Scientist: The target is corrinoid adenosyltransferase from Pseudomonadota, with this sequence: MDSTPHHQQGIAMSSRKDEKTRINRVITRTGDDGQTGLADGSRVAKDHPRIEALGSLDELNSALGVLRAHPLDEDLDRLIENLQQWLFDIGGELAIPATATLTDAELVEIESQADLINAELPPLKEFVLPGGNADAAWCHHCRTVARRAERRLVTLAAEEKVNPVSLAILNRLGDLLFIMARLINLRAETPESQWVRREDR

The starting binder is a nanobody: EVQLVESGGGLVQPGRSLTLSCAASGFSIRKYAMGWYRQAPGKQRELVAAISSIITDYADSVKGRFTISRDNAKNSIYLQMNSLRPEDTALYYCAAGKKLRGNKAGYWGQGTQVTVSS

This is the structural model for those sequences.
């Protein structure tokens, strides 16, 4: 099994020839001036659009990790783990410009998964209030983090090349997390709260 | 009470086909992952195929030859086994659970014997 840890801001990486140690020091102070390094050796402000996008993907992946800490059905856990792998891949694309790892195959796969889930759900007549079972509620939180990460990638794409397949996948992920939250509540027999028009309250 | 009842096993010649059925009662199969395991004499039980509302999965040894399906209205799953080989000889179990891998299914049937020989 190969190691898949990704580079961390503020954590020094050993050279590629030091196979025993991927991180030598946790506290380096290299970022104290509000700057950070990119994988190509350049330095940028910590609020640069590329850094914002990378951070948003990391936050989303961490939120999915919290989701997986719930007692999820195995099929959902496996789906989410696969999505976490893709998020690391997107992060790699952003960390090393001119890298394009994700392809139409992944896009077709996420669309197919969304179709399968959606086929199990009853149609909605009203807007859903995010919530329900604890895992469904957290899945909705992940949805909103995914949408913010998408906005950060869109901002970056206006200035620099971003793999358009990865942008599309992130867009689909927001939709997927919505219907996944619905499926979680359906399987748990937890009714979804619906928005009620003010005049009907 | 929860029950899983398998049927359709038997003796067949190599290259032929069989269809296994598993009827579930006492719960809705829509809410669980369902699967087929098999155990040959002297071997560990292995997952053959699994199906849920969002995935279908197969052991490498049966991909392209076996097809799992489900019928929510009949509360049943099926295993279509084509191009049978002697090494497919085993006791086949229907299983249900929120987890299936690692023999972690919560419910098991009694099994149906499939024997592939001349």
């Amino acid at each position: 099994m190969d190691s898949t840890p990704h580079h961390q801001q503020g954590i020094a990486m050993s050279s590629r020839k030091d196979e025993k140690t991927r991180i030598n020091r946790v506290i380096t102070r290299t970022g104290d001036d509000g700057q950070t390094g990119l994988a190509d050796g350049s330095r940028v402000a910590k609020d640069h659009p590329r850094i914002e996008a990378l951070g948003s993907l990391d936050e989303l992946n961490s939120a999915l990790g919290v989701l997986r800490a719930h007692p999820l059905d195995e099929d959902l856990d496996r789906l989410i783990e696969n999505l976490q792998q893709w998020l690391f891949d997107i992060g790699g694309e952003l960390a090393i410009p001119a890298t394009a790892t994700l392809t139409d195959a992944e896009l077709v796969e996420i669309e197919s998964q969304a179709d399968l889930i959606n086929a199990e759900l009853p149609p909605l007549k009203e807007f859903v209030l995010p919530g329900g079972n604890a895992d469904a509620a957290w899945c909705h939180h992940c949805r909103t983090v995914a949408r913010r990460a998408e906005r950060r990638l869109v901002t970056l794409a206006a200035e620099e090349k971003v793999n358009p397949v990865s942008l599309a996948i992130l867009n689909r992920l927001g939709d997927l997390l919505f219907i996944m939250a619905r499926l979680i509540n359906l399987r748990a027999e937890t009714p979804e709260s619906q928005w009620v028009r003010r005049e009907d309250r | 009470e929860v029950q899983l009842v398998e049927s359709g096993g038997g003796l067949v010649q190599p290259g032929r086909s069989l269809t296994l059925s598993c009827a579930a009662s006492g719960f809705s199969i829509r809410k669980y992952a369902m699967g087929w395991y098999r155990q040959a004499p002297g071997k560990q039980r292995e997952l053959v195929a699994a199906i849920s509302s969002i995935i279908t999965d197969y052991a490498d040894s049966v991909k392209g030859r076996f097809t799992i399906s489900r019928d929510n209205a009949k509360n049943s799953i099926y295993l279509q086994m084509n191009s049978l080989r002697p090494e497919d000889t085993a006791l086949y179990y229907c299983a249900a659970g929120k987890k299936l891998r690692g023999n972690k299914a919560g419910y098991w049937g009694q099994g149906t014997q499939v024997t592939v020989s001349s």

Where do they meet?

Colleague: Every structure and outcome here is computed, and no binding has been measured. Numbering runs sequentially along each chain, without an antibody scheme. The target site is mostly helical. It combines acidic E74, D75 and E120, basic R78 and R187, and hydrophobic residues such as L76 and I117, with D73 and E189 in loops. The nanobody's CDR1 meets E120 and E189, CDR2 lies against the helices, and CDR3 reaches D73 and E74. Each mutant is made from and compared with the best design so far, the template.

Scientist: What does R101S do in CDR3?

Colleague: It ranks better and becomes the template. The arginine packs against target E74 but sits near the like charge of target R78. Serine keeps the backbone hydrogen bond to E74, adds one from its side chain, and probably relieves that repulsion. Elsewhere, binder I54 gains contact with target L183, and binder N72 hydrogen-bonds to target E120.

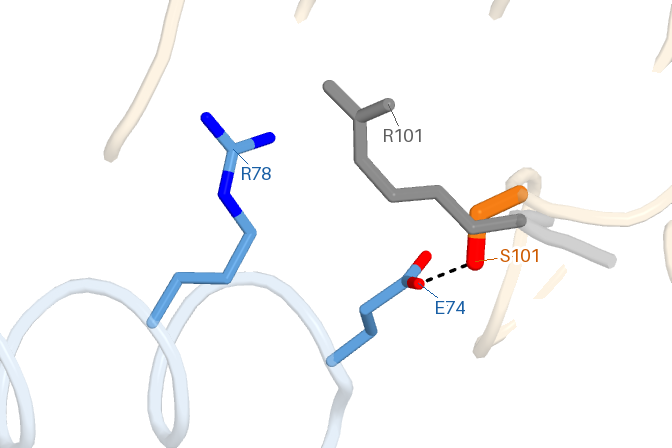
R101S beside target E74 and R78, with the old side chain gray, the new one orange and target residues blue. Dashes in these pictures mark polar contacts in a single prediction; the text counts only contacts that most of the models share.

Scientist: How about I54L in CDR2?

Colleague: Predicted affinity falls sharply, so isoleucine stays. It nestles among target D75, L76, L79, I117 and L183, with a backbone hydrogen bond to Q113. With leucine, the nanobody cannot be placed reliably. The side chains are equal in size, which suggests that branching matters here.

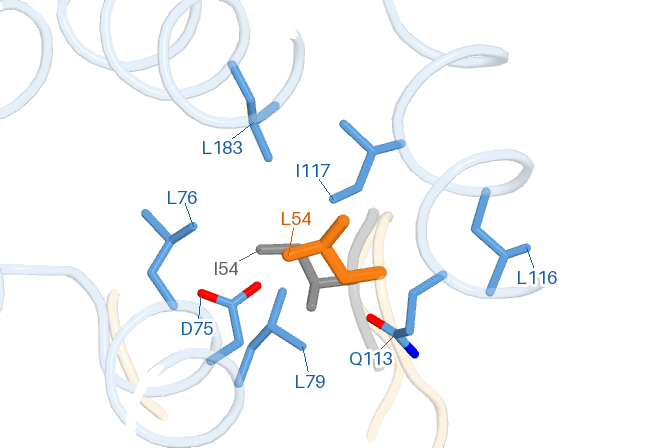
I54L laid onto the template's pose, among target L76, L79, I117 and L183.

Scientist: And S53R, next door?

Colleague: That mutant comes out far behind and is dropped. Serine rests against target E120 and L183 and hydrogen-bonds to R187. Arginine gives no dependable complex to inspect, but it may be too large for this spot, even with an acidic partner nearby.

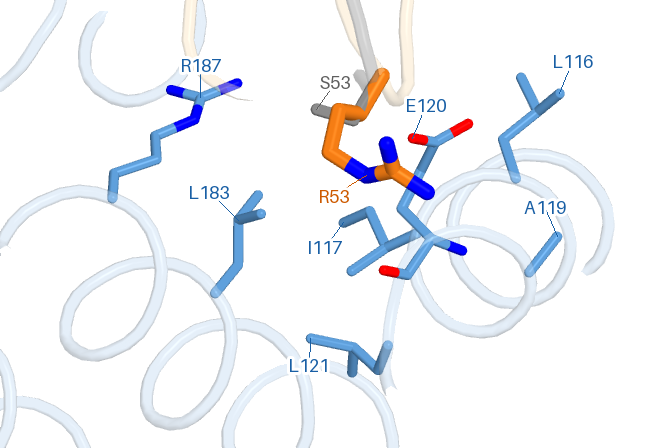
S53R overlaid on the template's pose, near target E120, L183 and R187.

Scientist: What happens with K98Y in CDR3?

Colleague: It is predicted to bind much worse, and the template stands. Lysine lies along target D73, forms a salt bridge with it, and shares a backbone-to-backbone hydrogen bond with target E74. The mutant's placement is uncertain. Tyrosine has no positive charge to offer D73, a plausible cause.

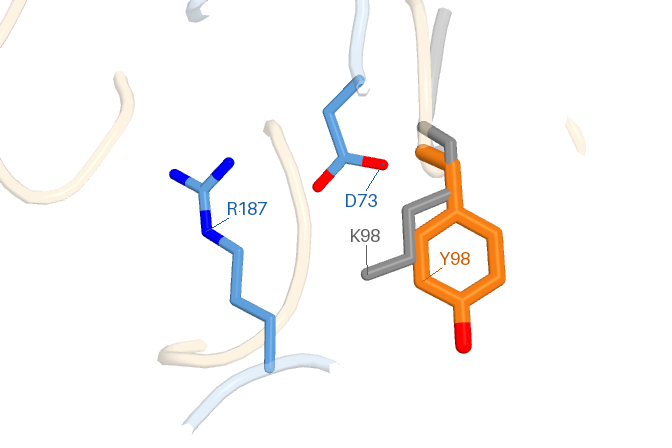
K98Y laid onto the template's pose, with target D73 and R187.

Scientist: Back in CDR2, how does S53Y fare?

Colleague: It ranks far worse, so serine remains. No convincing arrangement emerges with tyrosine. It retains a hydroxyl, but on a bulky ring that presumably cannot fit where serine sits among target E120, L183 and R187.

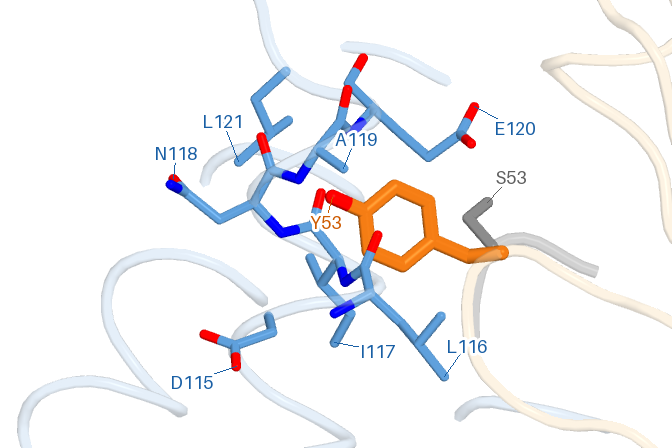
S53Y superimposed on the template's pose, near target L116, I117 and E120.

Scientist: What about S52W in the same loop?

Colleague: Predicted affinity is lower, and the mutation is set aside. This serine touches target D75 and hydrogen-bonds to it. Tryptophan leaves the binding geometry unresolved. A small hydroxyl suits a nearby carboxylate, and a large ring probably cannot reproduce that close approach.

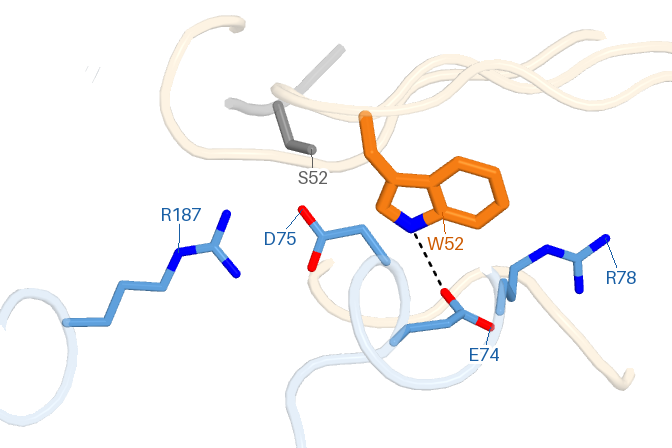
S52W with target E74, D75, R78 and R187.

Scientist: Over in CDR1, what does K31R do?

Colleague: It comes out ahead in the prediction and is carried forward. Lysine packs against target E189 and makes a salt bridge with it. Arginine preserves both, while also leaning on target R187 and hydrogen-bonding to its backbone. Its broad guanidinium group seems able to serve the charged partner and the backbone together.

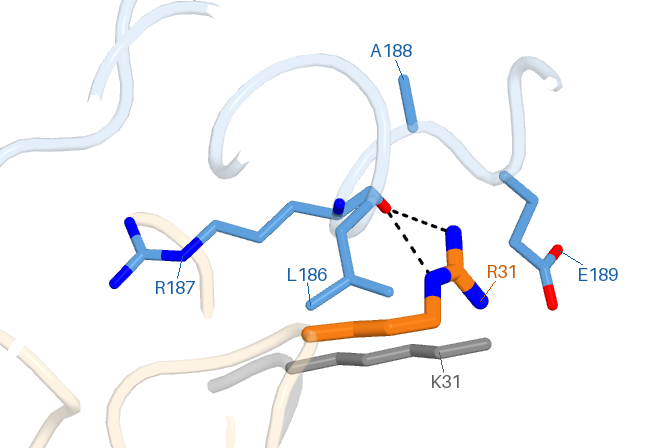
K31R beside target L186, R187, A188 and E189.

Scientist: With R31 in place, how does I54L compare?

Colleague: It ranks worse, so I54 is kept. Leucine still contacts target D75, L76 and I117, but loses L79, L183 and the backbone hydrogen bond to Q113. Binder N72 also loses its bond to target E120. New packing of binder S52 against target D75, and binder I55 against target R78, apparently does not compensate. Isoleucine's shape seems to fill this hydrophobic patch more completely.

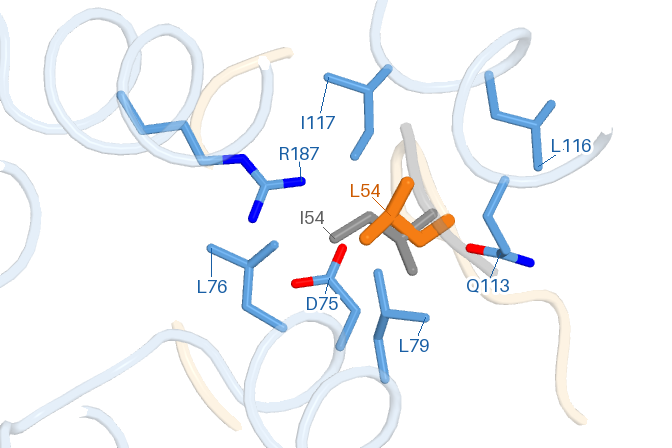
I54L among target D75, L76, L79, Q113 and I117.

Scientist: What is the result for S53D?

Colleague: Predicted affinity is far lower, and the template is unchanged. Serine contacts target E120 and hydrogen-bonds to R187, whereas aspartate yields no trustworthy complex. Repulsion from E120 may contribute, but with arginine and tyrosine also falling behind, limited room is the simpler shared explanation.

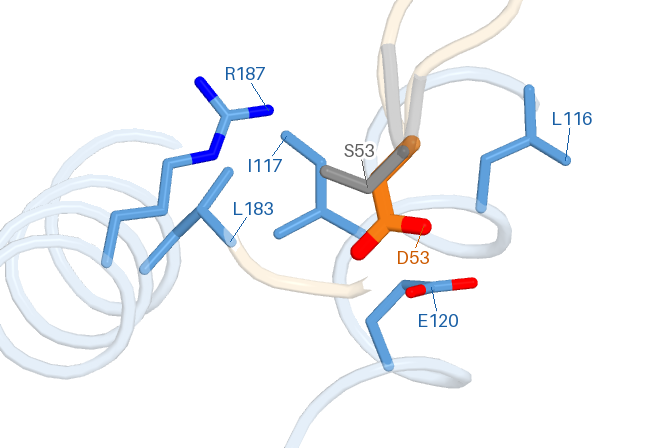
S53D laid onto the template's pose, near target E120, L183 and R187.

Scientist: And S52R?

Colleague: This one comes out far behind and is discarded. In place of serine's hydrogen bond to target D75, one might imagine a salt bridge, yet the nanobody finds no settled position. As with tryptophan, the side chain is probably too big, whatever its charge.

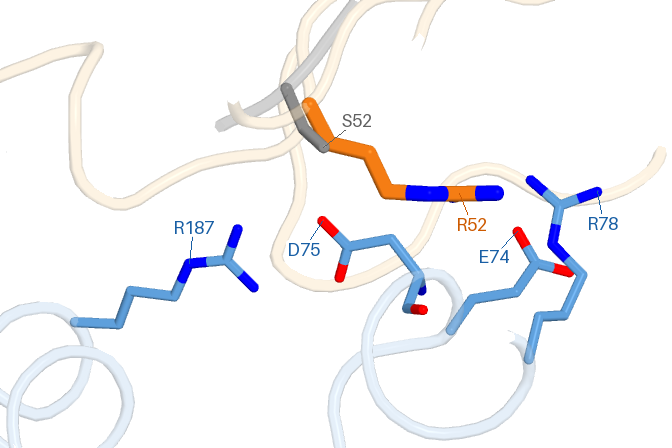
S52R overlaid on the template's pose, with target E74, D75 and R78.

Scientist: Returning to CDR1, how does R31Y do?

Colleague: The mutant is predicted to bind much worse, so arginine stays. Its salt bridge to target E189 and hydrogen bond to the R187 backbone have no identifiable replacement, because the tyrosine complex is too uncertain to read. Both lysine and arginine pair with E189, suggesting that positive charge matters here.

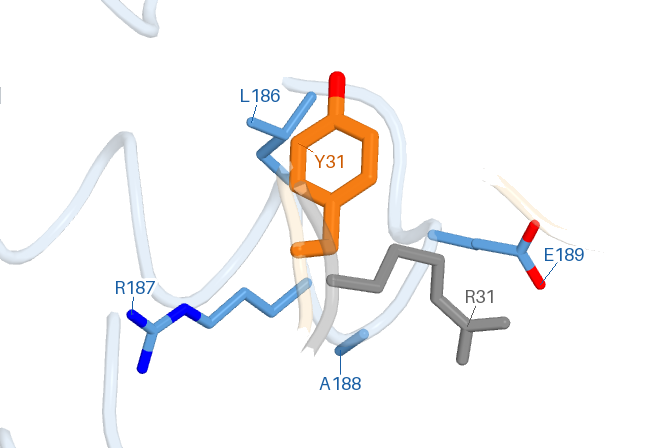
R31Y superimposed on the template's pose, beside target R187 and E189.

Scientist: What about A33L, also in CDR1?

Colleague: Predicted affinity rises, and L33 joins the template. Alanine makes no consistent contact with the target, while leucine reaches far enough to pack against target D75. It likely fills unused space at the interface, since even a charged residue offers some surface for packing.

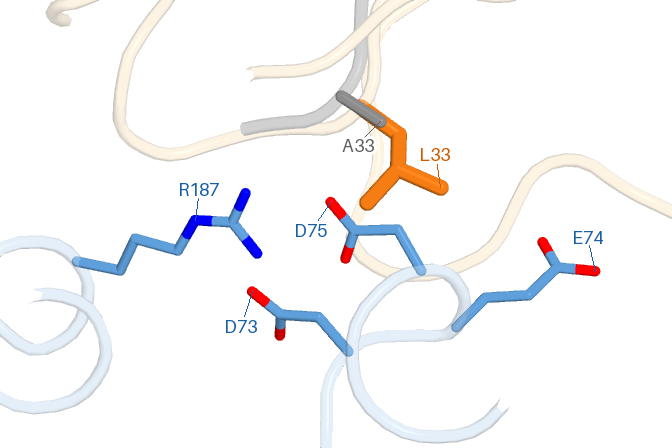
A33L with target D73, E74, D75 and R187.

Scientist: How does S52N turn out in CDR2?

Colleague: It ranks far worse and is not kept. Asparagine could in principle replace serine's hydrogen bond to target D75, but no credible bound arrangement appears. Taken with tryptophan and arginine, this suggests a need for serine's short reach and particular geometry, beyond polarity alone.

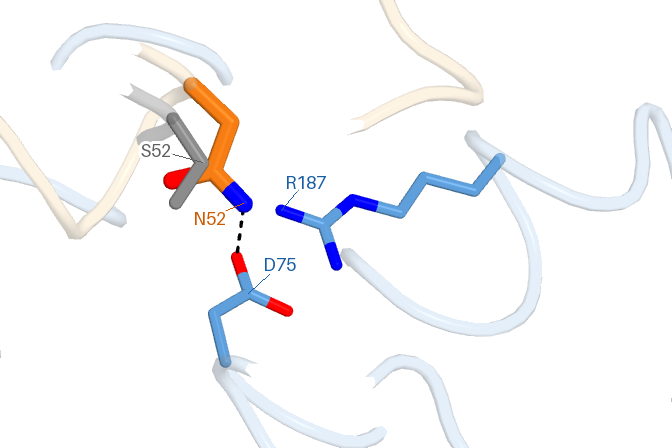
S52N beside target D75 and R187.

Scientist: What does R30I do in CDR1?

Colleague: It is predicted to bind better and becomes the template. Although R30 forms a salt bridge with target E120 in the starting design, by now it only grazes E120, L186 and R187. Isoleucine settles against target L186. A hydrophobic contact seems worth more here than a loosely engaged charge.

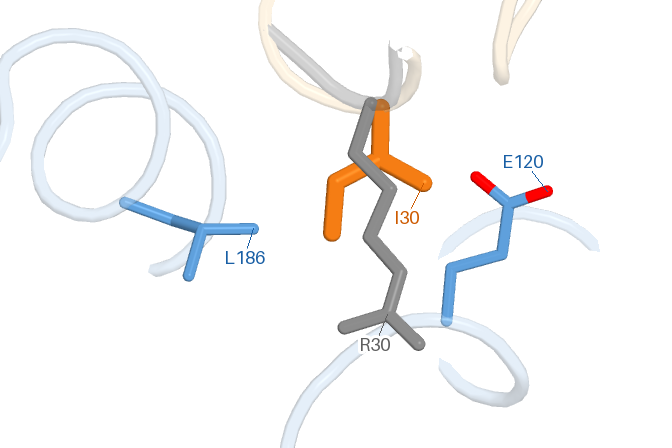
R30I near target E120 and L186.

Scientist: And T56I in CDR2?

Colleague: Predicted affinity is about the same, so the template keeps threonine. Neither side chain makes lasting contact with the target, which probably explains why exchanging a polar group for a hydrophobic one matters so little.

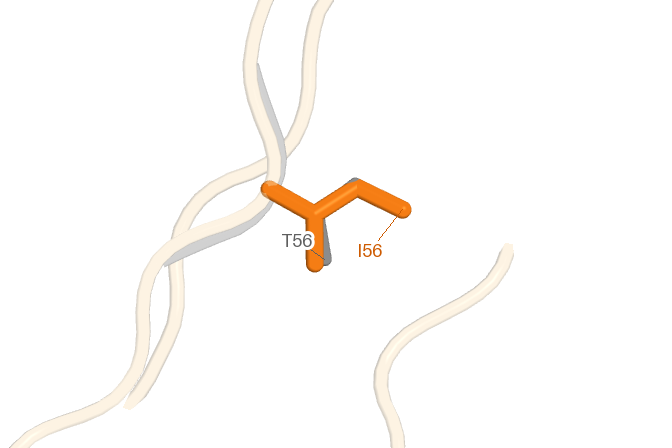
T56I, with no target residue close enough to be drawn.

Scientist: In CDR3, what comes of K98D?

Colleague: Predicted affinity falls steeply, and lysine is retained. The template has its salt bridge to target D73 and backbone bond to E74, while the mutant has no well-defined placement. Aspartate would bring a negative charge toward those acidic residues, likely turning attraction into repulsion.

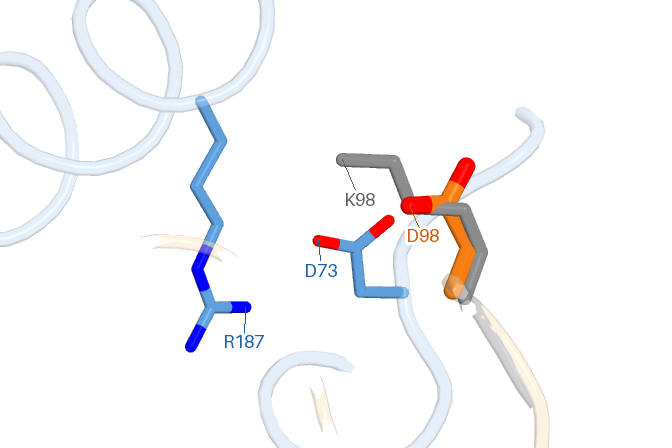
K98D laid onto the template's pose, with target D73 and R187.

Scientist: What about K98G?

Colleague: It comes out far behind, leaving the template as it is. Glycine loses the packing and salt bridge with target D73 and only brushes E74. The nanobody shifts: binder L33 moves from target D75 to E74, and binder S52 packs against D75. Binder I30 and R31 lose their packing against target L186 and E189, respectively. Together with tyrosine and aspartate, this suggests that the long, positive lysine anchors the whole arrangement.

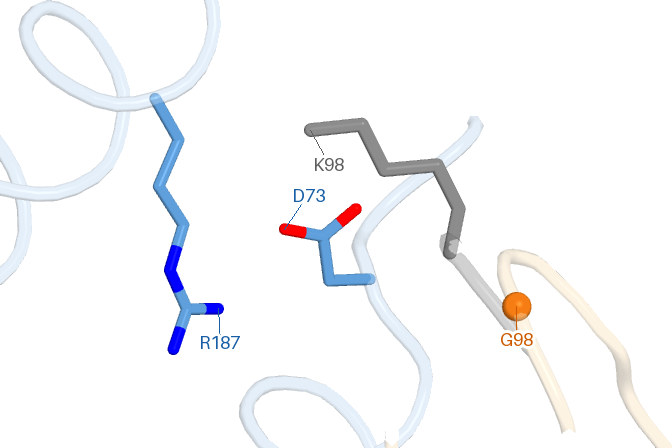
K98G beside target D73 and R187.

Scientist: Which design is best overall?

Colleague: The one carrying R30I, K31R, A33L and R101S. It ranks far better than the start, and its interface is predicted with confidence: EVQLVESGGGLVQPGRSLTLSCAASGFSIIRYLMGWYRQAPGKQRELVAAISSIITDYADSVKGRFTISRDNAKNSIYLQMNSLRPEDTALYYCAAGKKLSGNKAGYWGQGTQVTVSS

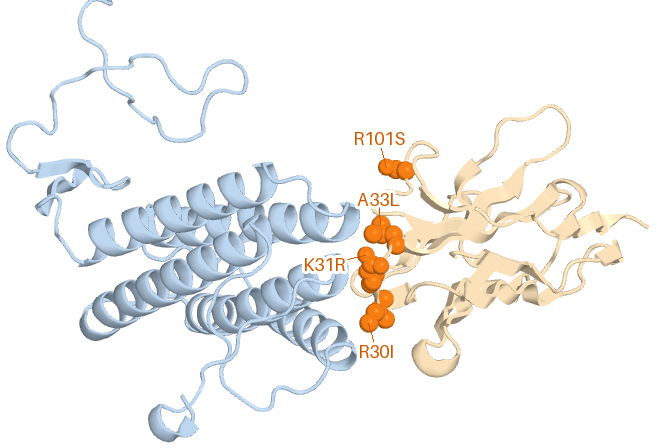
The whole final complex, with the target pale blue, the binder pale orange and the side chains that differ from the start as orange spheres.

Scientist: So what does this target want from a binder?

Colleague: The predictions favor positive side chains facing the target's acidic loop residues, with binder K98 at D73 and binder R31 at E189. In CDR2 they favor small serines at 52 and 53, which hydrogen-bond to target D75 and E120 in the best design, and isoleucine at 54 against target L76, L79, I117 and L183. Hydrophobic side chains at binder 30 and 33 add packing against target L186 and D75. A neutral serine at binder 101 helps CDR3 hold target E74. Salt bridges from binder D57 to target R78 and from framework R70 to target E120 persist, though no mutant tests them.

The predictions argue against enlarging the serines at binder 52 and 53, changing isoleucine to leucine at 54, removing the positive charge at 31 or 98, and placing arginine at 101, close to target R78.